# Mutating an antibody against Clostridium phosphoglycerate mutase

The target is phosphoglycerate mutase from Clostridium, possibly a single domain of the enzyme.

Target sequence: MNVGLIRHFKVDYRKSFFMTSKEFKNWEENYNISGVIRKDVELMGINWDKCYSSTLIRAITTAQHVYNDDIIQNDLIRETIIDPIFKSNLKLPYWFWAISGRIAWYFNHKSQQENKIITKEKAEKFVDLLLNEARKEGTENILIFTHGFFMYSLQKELKKRSFTGKLIYSPKNGILYLYKK

The binder is an antibody Fv, starting from: VH: EVQLQESGPSLVKPSQTLSLTCSVTGDSVTSNYWSWIRKFPGNKLEYMGYIKSNGKAKYHPSLKSRISITRDTSKNQHYLQLSSVTTEDTATYYCANINLDYWGEGTLVTVSA VL: DIVLTQSPATLSVTPGDSVSLSCRASQSIYDLLHWYQQKSHESPRLLIKYASELMSGIPSRFSGSGSGTDFTLSINSVETEDFGMYFCQQHLKPLRTFGGGTKLEIK

In silico complex, binder last:
Amino acid sequence: MNVGLIRHFKVDYRKSFFMTSKEFKNWEENYNISGVIRKDVELMGINWDKCYSSTLIRAITTAQHVYNDDIIQNDLIRETIIDPIFKSNLKLPYWFWAISGRIAWYFNHKSQQENKIITKEKAEKFVDLLLNEARKEGTENILIFTHGFFMYSLQKELKKRSFTGKLIYSPKNGILYLYKK
Amino acid sequence: EVQLQESGPSLVKPSQTLSLTCSVTGDSVTSNYWSWIRKFPGNKLEYMGYIKSNGKAKYHPSLKSRISITRDTSKNQHYLQLSSVTTEDTATYYCANINLDYWGEGTLVTVSA
Amino acid sequence: DIVLTQSPATLSVTPGDSVSLSCRASQSIYDLLHWYQQKSHESPRLLIKYASELMSGIPSRFSGSGSGTDFTLSINSVETEDFGMYFCQQHLKPLRTFGGGTKLEIK
Repeated sequence: MNVGLIRHFKVDYRKSFFMTSKEFKNWEENYNISGVIRKDVELMGINWDKCYSSTLIRAITTAQHVYNDDIIQNDLIRETIIDPIFKSNLKLPYWFWAISGRIAWYFNHKSQQENKIITKEKAEKFVDLLLNEARKEGTENILIFTHGFFMYSLQKELKKRSFTGKLIYSPKNGILYLYKK
Repeated sequence: EVQLQESGPSLVKPSQTLSLTCSVTGDSVTSNYWSWIRKFPGNKLEYMGYIKSNGKAKYHPSLKSRISITRDTSKNQHYLQLSSVTTEDTATYYCANINLDYWGEGTLVTVSA
Repeated sequence: DIVLTQSPATLSVTPGDSVSLSCRASQSIYDLLHWYQQKSHESPRLLIKYASELMSGIPSRFSGSGSGTDFTLSINSVETEDFGMYFCQQHLKPLRTFGGGTKLEIK
């Protein structure tokens, strides 16, 4: 059984370098409506029988450029939500909000509506769904379009389920990462 | 290099089944998805359906009751069958890959009494 | 079904002219539109994929633009080998649909 993970294409969007907490929370709206920068994707000569995608437009659009059959959208594989660690009208660099938000995520801080525990549960539930549907239909090769940060949790869950493959912290956009069982 | 060639009868009588063969060279019929398209008199193109690498097919809803797309992996061929044909099925029939960047030469099928 | 409306139906030009062919989708298809050329007695040939990406081997006088519902194929300085039929095709739904075509003919 082969599971292929692909991070969506790079988004064609420029964001402000400095942001308030409210601006940081709201930048995602513009990110979500922006186009992606397409590139050729190597699929390793595998016939992908089924395709799942995050419900975020950047993942859907990526999948539509790469996969030529029905794409099943699922909210569980959306990017891990990020919230500013505190409310402030100070304009701070984007990377401050991003890094502090992910540190807060790691420590299950109350500032984050999605913490490490919730992200793990999403990955577990999605892999359960994936394996149950594959067993019912006899599918062998499943392609999944998701996001850079969430992909790590998905990789960990696949490895817990006896799939072989490398854990990739910073997956490249539009690159296939293969997990075999 | 991928090459596709349609073959079959050029004349079919109304109510009969139209049967066409697409021969694939330069690729395996099991390693890709394959399409059938037809071009009517007056230059209208219609996508008829495709067969997946696992052998399952999907069809245009208007044809679903009378179309079948199948394959023979040992001959590296895929097939179109269209039952209960009428003169409105007169067209040039093409096979192509799923991305529609490789097309066969096309074969004209006339449905006439 | 996603309906693609091509205009004009026929375009008569002299070699050397620059032309634009229009394709309009009945709903947003993002950039998931391809352009084909079909000359007499030939199979369709893919010219442009994803609205604007020129296929290898296609002359640079061809270009594509647009997104959403409105798309344009442009030919800079039409050459005699460019006359024929031009079709747009949507790539959003797996069961594809084609436009009605534009015939490019010599004036």

The site combines helical residues (Ile57, Ile60, Thr61, Gln64, His65) with loop residues (Arg38, Asn47, Asn68, Asp69, Asp70). Target residues carry no prefix, while H: and L: mark the antibody's heavy and light chains, each numbered sequentially. All structures and binding changes here are computed predictions, not measurements. Each variant is built on and compared with the parent sequence, the best design so far.

## H:Lys58Arg + L:Arg96Gly

H:Lys58 in CDR-H2 forms salt bridges with Asp69 and Asp70, and L:Arg96 in CDR-L3 hydrogen-bonds to Asn68. Does this pair of mutations undermine what the parent sequence does well?

Yes, predicted binding falls sharply, and no reliable pose emerges. Arginine keeps the positive charge but changes its shape, while glycine removes a side chain altogether. Either could be responsible.

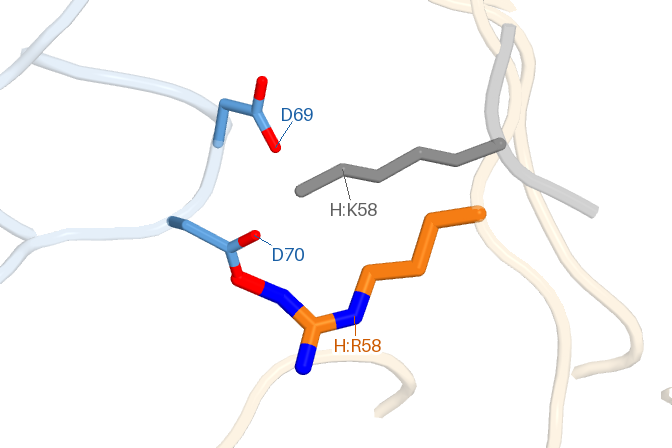
H:Lys58Arg beside Asp69 and Asp70, with the old side chain gray, the new one orange and target residues blue. Only one of the repeated predictions is pictured each time, with dashes for its possible hydrogen bonds; only those that persist from model to model count as bonds in the text.

## H:Ser31Gln + H:Lys58Tyr

H:Ser31 in CDR-H1 has no stable contact, whereas H:Lys58 pairs with Asp69 and Asp70. What do these mutations do to binding?

They are predicted to impair it severely, leaving the antibody's placement uncertain. Tyrosine cannot form salt bridges, which makes position 58 the likelier cause.

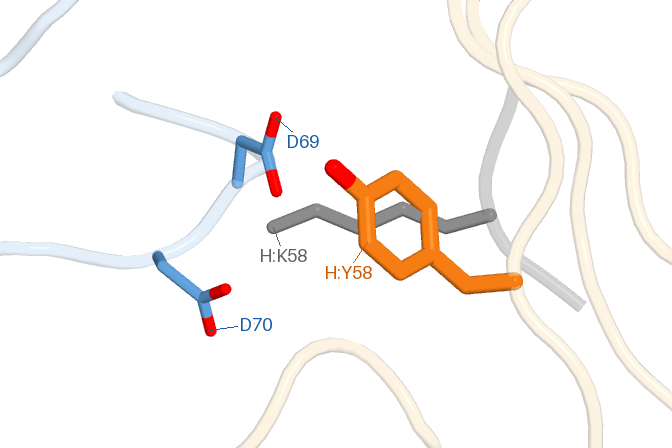
H:Lys58Tyr with Asp69 and Asp70.

## L:Leu32Tyr + L:Arg96Ile

L:Leu32 in CDR-L1 rests against Gln64 and His65, and L:Arg96 bonds to Asn68. If we introduce tyrosine and isoleucine, should we expect improvement?

No, expect a steep decline. The complex cannot be modelled with confidence, but tyrosine may crowd the helix, and isoleucine's side chain cannot hydrogen-bond.

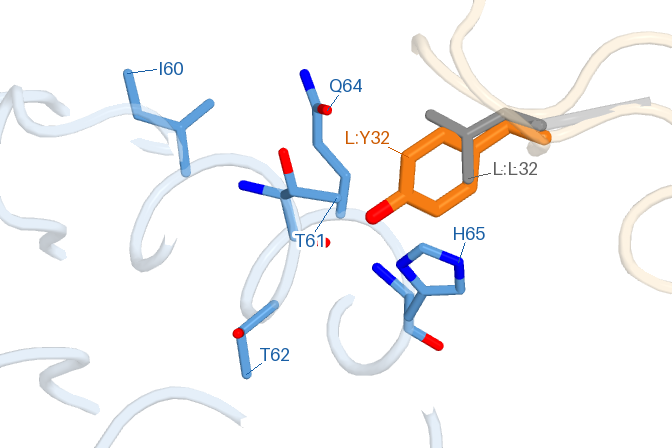
L:Leu32Tyr laid onto the parent's pose, near Ile60, Thr61, Gln64 and His65.

## H:Asn32Leu + L:Pro94His

H:Asn32 in CDR-H1 makes no lasting contact, and L:Pro94 in CDR-L3 lies against Asp69. Do these mutations weaken the parent's hold?

Yes, the predicted loss is large, with no dependable pose. Proline may shape its loop to fit beside Asp69, although leucine could also disturb CDR-H1.

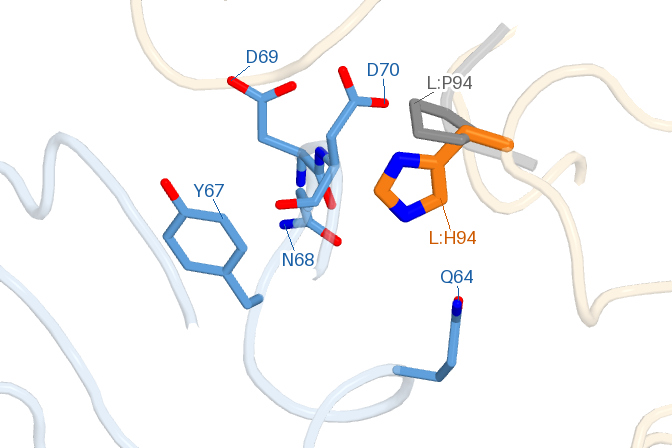
L:Pro94His near Gln64, Asn68, Asp69 and Asp70.

## H:Tyr33Asn + H:Asn54Ile

H:Tyr33 in CDR-H1 grazes Trp48, Tyr67 and Asp69, while H:Asn54 in CDR-H2 just reaches Asp49. How do these mutations affect binding?

They impair it in the prediction, and the pose becomes uncertain. Such faint contacts explain little, though losing the ring or placing a hydrophobic group near an aspartate could matter.

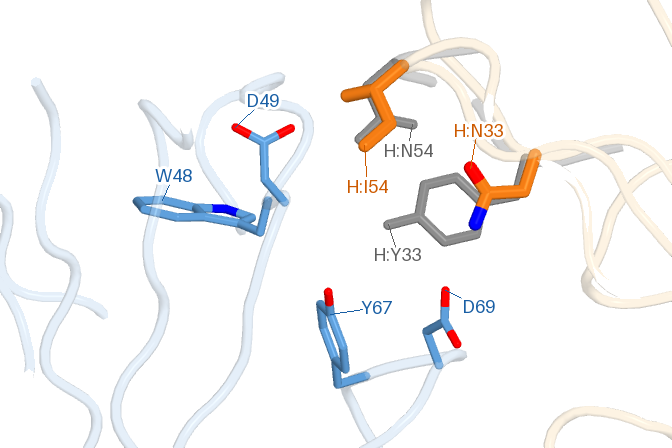
H:Tyr33Asn + H:Asn54Ile with Trp48, Asp49, Tyr67 and Asp69.

## L:Leu92His + L:Pro94Phe

In CDR-L3, L:Leu92 sits against Gln64 and L:Pro94 against Asp69. Should we expect histidine and phenylalanine to improve the binder?

No, expect much poorer binding, without a trustworthy pose. Both variants replacing L:Pro94 with an aromatic residue fare badly, suggesting limited room, but each carries another mutation.

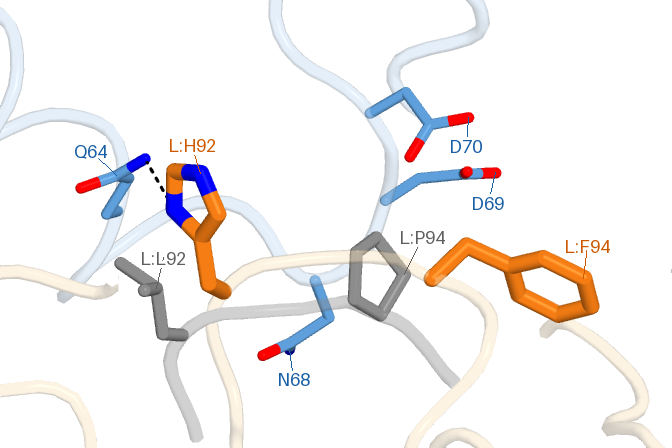
L:Leu92His + L:Pro94Phe with Gln64, Asn68, Asp69 and Asp70.

## H:Asn32Asp

H:Asn32 has no steady contact with the target. Does an aspartate here undermine the parent sequence?

No, it builds on it: predicted binding improves, and this variant becomes the parent. The aspartate makes no steady contact either, so contacts do not explain the gain. An effect on loop shape is possible.

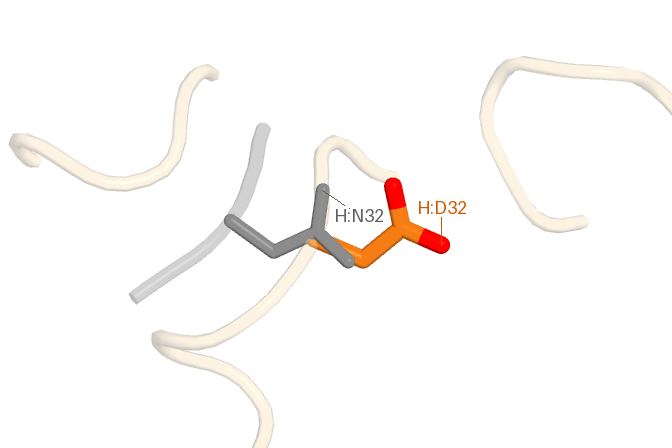
H:Asn32Asp, with no target residue close enough to draw.

## H:Ser53Thr + H:Asn99Lys

H:Ser53 in CDR-H2 hydrogen-bonds to Asn47, and H:Asn99 in CDR-H3 brushes Asn68. What does this pair do to binding?

It greatly enhances predicted binding, and both mutations are carried forward. Threonine keeps the bond to Asn47, while the longer lysine donates a hydrogen bond to the His65 backbone.

Elsewhere, H:Lys58 now packs against Asp69, L:Tyr30 reaches Ile60, and L:Asp31 trades a hydrogen bond to His65 for a salt bridge with Arg38. L:Leu32 loses touch with His65, and L:Lys49 no longer sits near the like-charged Arg38. This better charge matching plausibly helps, though neither mutation can be credited alone.

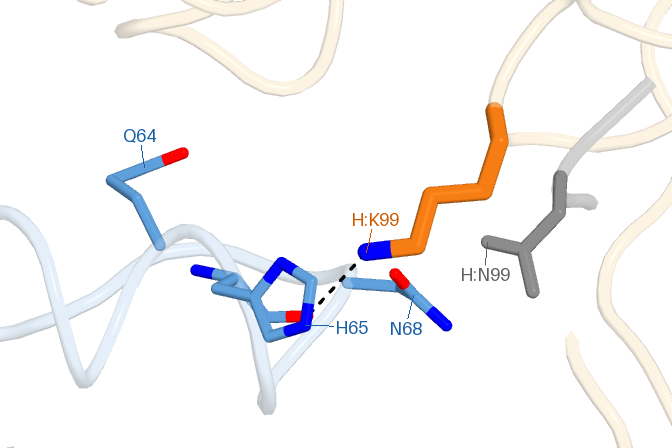
H:Asn99Lys with Gln64, His65 and Asn68.

## H:Asn54Asp + L:His91Asn

H:Asn54 now has no stable contact, and L:His91 in CDR-L3 only skims Gln64. If we introduce these mutations, should the binder improve?

Yes, improvement is expected, and both join the parent sequence. H:Asp54 makes no steady contact, but L:Asn91 forms a backbone hydrogen bond with Gln64. The smaller side chain may let the loop settle closer, although the aspartate could contribute indirectly.

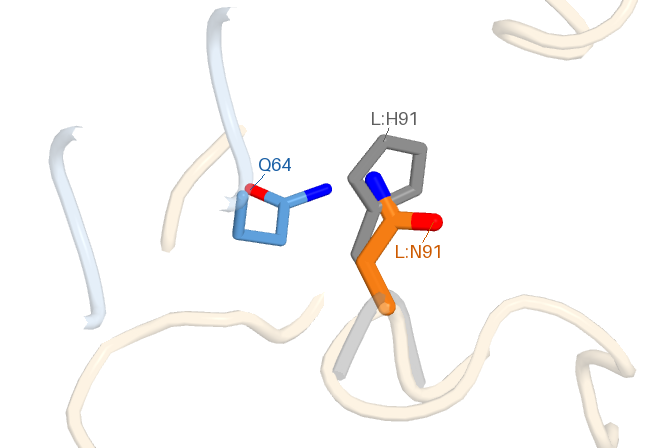
L:His91Asn beside Gln64.

## H:Tyr33Ile + L:Tyr30Arg

H:Tyr33 now packs against Asn68 and Asp69, and L:Tyr30 in CDR-L1 covers Ile57 and Ile60. Does replacing them undermine the parent?

Yes, predicted binding drops heavily, and no convincing pose remains. Isoleucine lacks tyrosine's broad face, and arginine brings charge to a hydrophobic patch, so both may hurt.

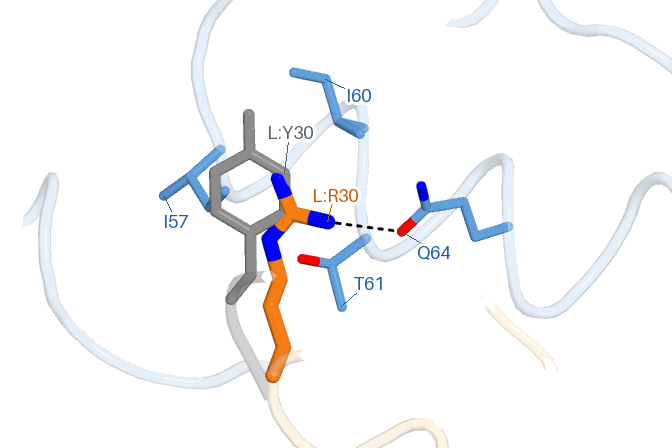
L:Tyr30Arg with Ile57, Ile60, Thr61 and Gln64.

## H:Tyr33His + L:Asp31Glu

H:Tyr33 leans on Asn68 and Asp69, while L:Asp31 in CDR-L1 pairs with Arg38. What effect do these mutations have?

They impair modelled binding. Glutamate preserves the salt bridge, and histidine still meets Asn68 but no longer Asp69. The smaller ring is the likelier cause, though glutamate's extra length may also cost something.

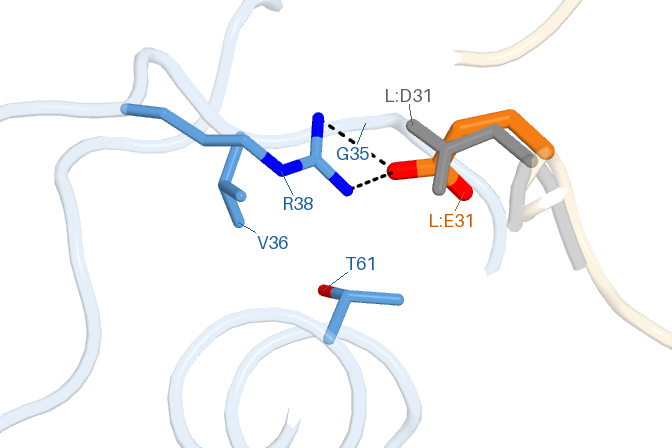
L:Asp31Glu with Gly35, Val36, Arg38 and Thr61.

## L:Tyr30Phe + L:Asp31Ile

L:Tyr30 contacts Ile57 and Ile60, and L:Asp31 forms the salt bridge with Arg38. Should we expect a more hydrophobic pair to do better?

No, expect a large decline. Phenylalanine retains the packing on Ile57 and Ile60, but L:Ile31 gives up Arg38 and rests on Thr61. L:Tyr50 in CDR-L2 also stops packing against His65. The new packing probably cannot repay the lost charge pair.

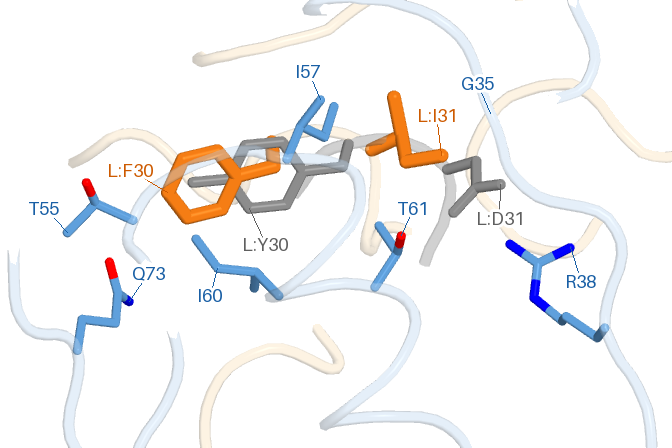
L:Tyr30Phe + L:Asp31Ile with Arg38, Ile57, Ile60 and Thr61.

## H:Tyr50Arg + H:Lys58His

In CDR-H2, H:Tyr50 hydrogen-bonds to Asp69, while H:Lys58 packs against it and pairs with both Asp69 and Asp70. Do these mutations compromise the parent's grip?

Yes, the prediction is far worse and yields no reliable pose. Histidine is shorter than lysine and mostly neutral, and arginine at position 50 apparently cannot compensate, or fits poorly itself.

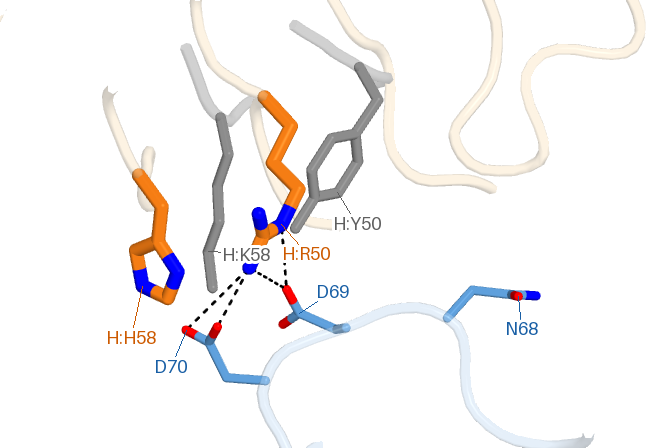
H:Tyr50Arg + H:Lys58His with Asn68, Asp69 and Asp70.

## H:Lys99Ala + L:Asp31Tyr

H:Lys99 bonds to the His65 backbone, and L:Asp31 pairs with Arg38. What happens to binding with alanine and tyrosine here?

It is predicted to weaken greatly. Alanine makes no lasting contact. Tyrosine packs against Gly35 and Thr61 and hydrogen-bonds to Thr61, but the salt bridge is gone and L:Lys49 is again close to Arg38. The new contacts seem a poor exchange for the polar ones lost.

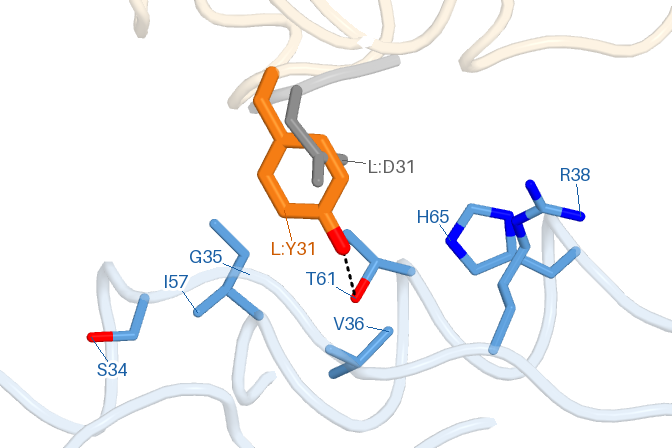
L:Asp31Tyr with Gly35, Arg38, Thr61 and His65.

## H:Tyr33Ser

H:Tyr33 lies against Asn68 and Asp69. If we introduce serine, should we expect improvement?

No, expect a major decline. Serine keeps a hydroxyl but makes no steady contact. This lone mutation isolates position 33 and suggests that the ring's bulk and reach matter, consistent with the asparagine, isoleucine and histidine variants.

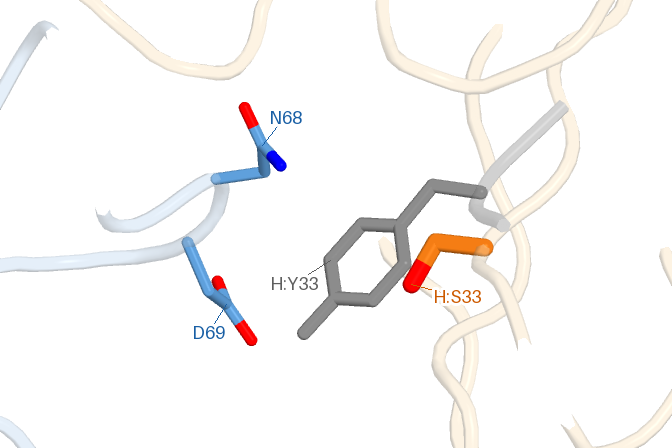
H:Tyr33Ser with Asn68 and Asp69.

## The resulting design

The best design carries H:Asn32Asp + H:Ser53Thr + H:Asn54Asp + H:Asn99Lys + L:His91Asn. It is predicted to bind far better than the starting antibody, with a confidently modelled interface.

Final sequence: VH: EVQLQESGPSLVKPSQTLSLTCSVTGDSVTSDYWSWIRKFPGNKLEYMGYIKTDGKAKYHPSLKSRISITRDTSKNQHYLQLSSVTTEDTATYYCANIKLDYWGEGTLVTVSA VL: DIVLTQSPATLSVTPGDSVSLSCRASQSIYDLLHWYQQKSHESPRLLIKYASELMSGIPSRFSGSGSGTDFTLSINSVETEDFGMYFCQQNLKPLRTFGGGTKLEIK

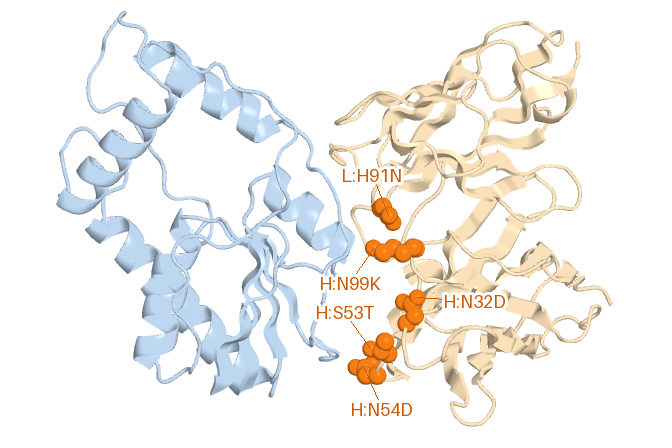
The whole final complex, with the target pale blue, the antibody pale orange and mutated side chains as orange spheres.

## What this target wants from a binder

At the Asn68–Asp70 loop, the predictions favor positive charge surrounded by close packing. H:Lys52 and H:Lys58 supply salt bridges, H:Tyr50 donates a hydrogen bond, and H:Tyr33, H:Ile98 and L:Pro94 pack against the loop. The evidence for an individual contact is clearest for the tyrosine at H:33.

Along the helix, they favor an aromatic ring at L:30 over Ile57 and Ile60, leucine at L:32 against Thr61 and Gln64, and hydrogen bonds from L:Asn91 to Gln64 and from H:Lys99 and L:Tyr50 to His65. Arg38 is best met by an acidic residue at L:31, and Asn47 by a small hydroxyl side chain at H:53. Aspartate at H:32 is also favored, for reasons the contacts do not reveal.

The predictions discourage shrinking H:Tyr33, removing the charge at L:31, replacing H:Lys58, H:Lys99 or L:Arg96, and putting aromatic residues at L:32 or L:94. Apart from the first, these cautions rest on paired mutations, so individual blame remains uncertain.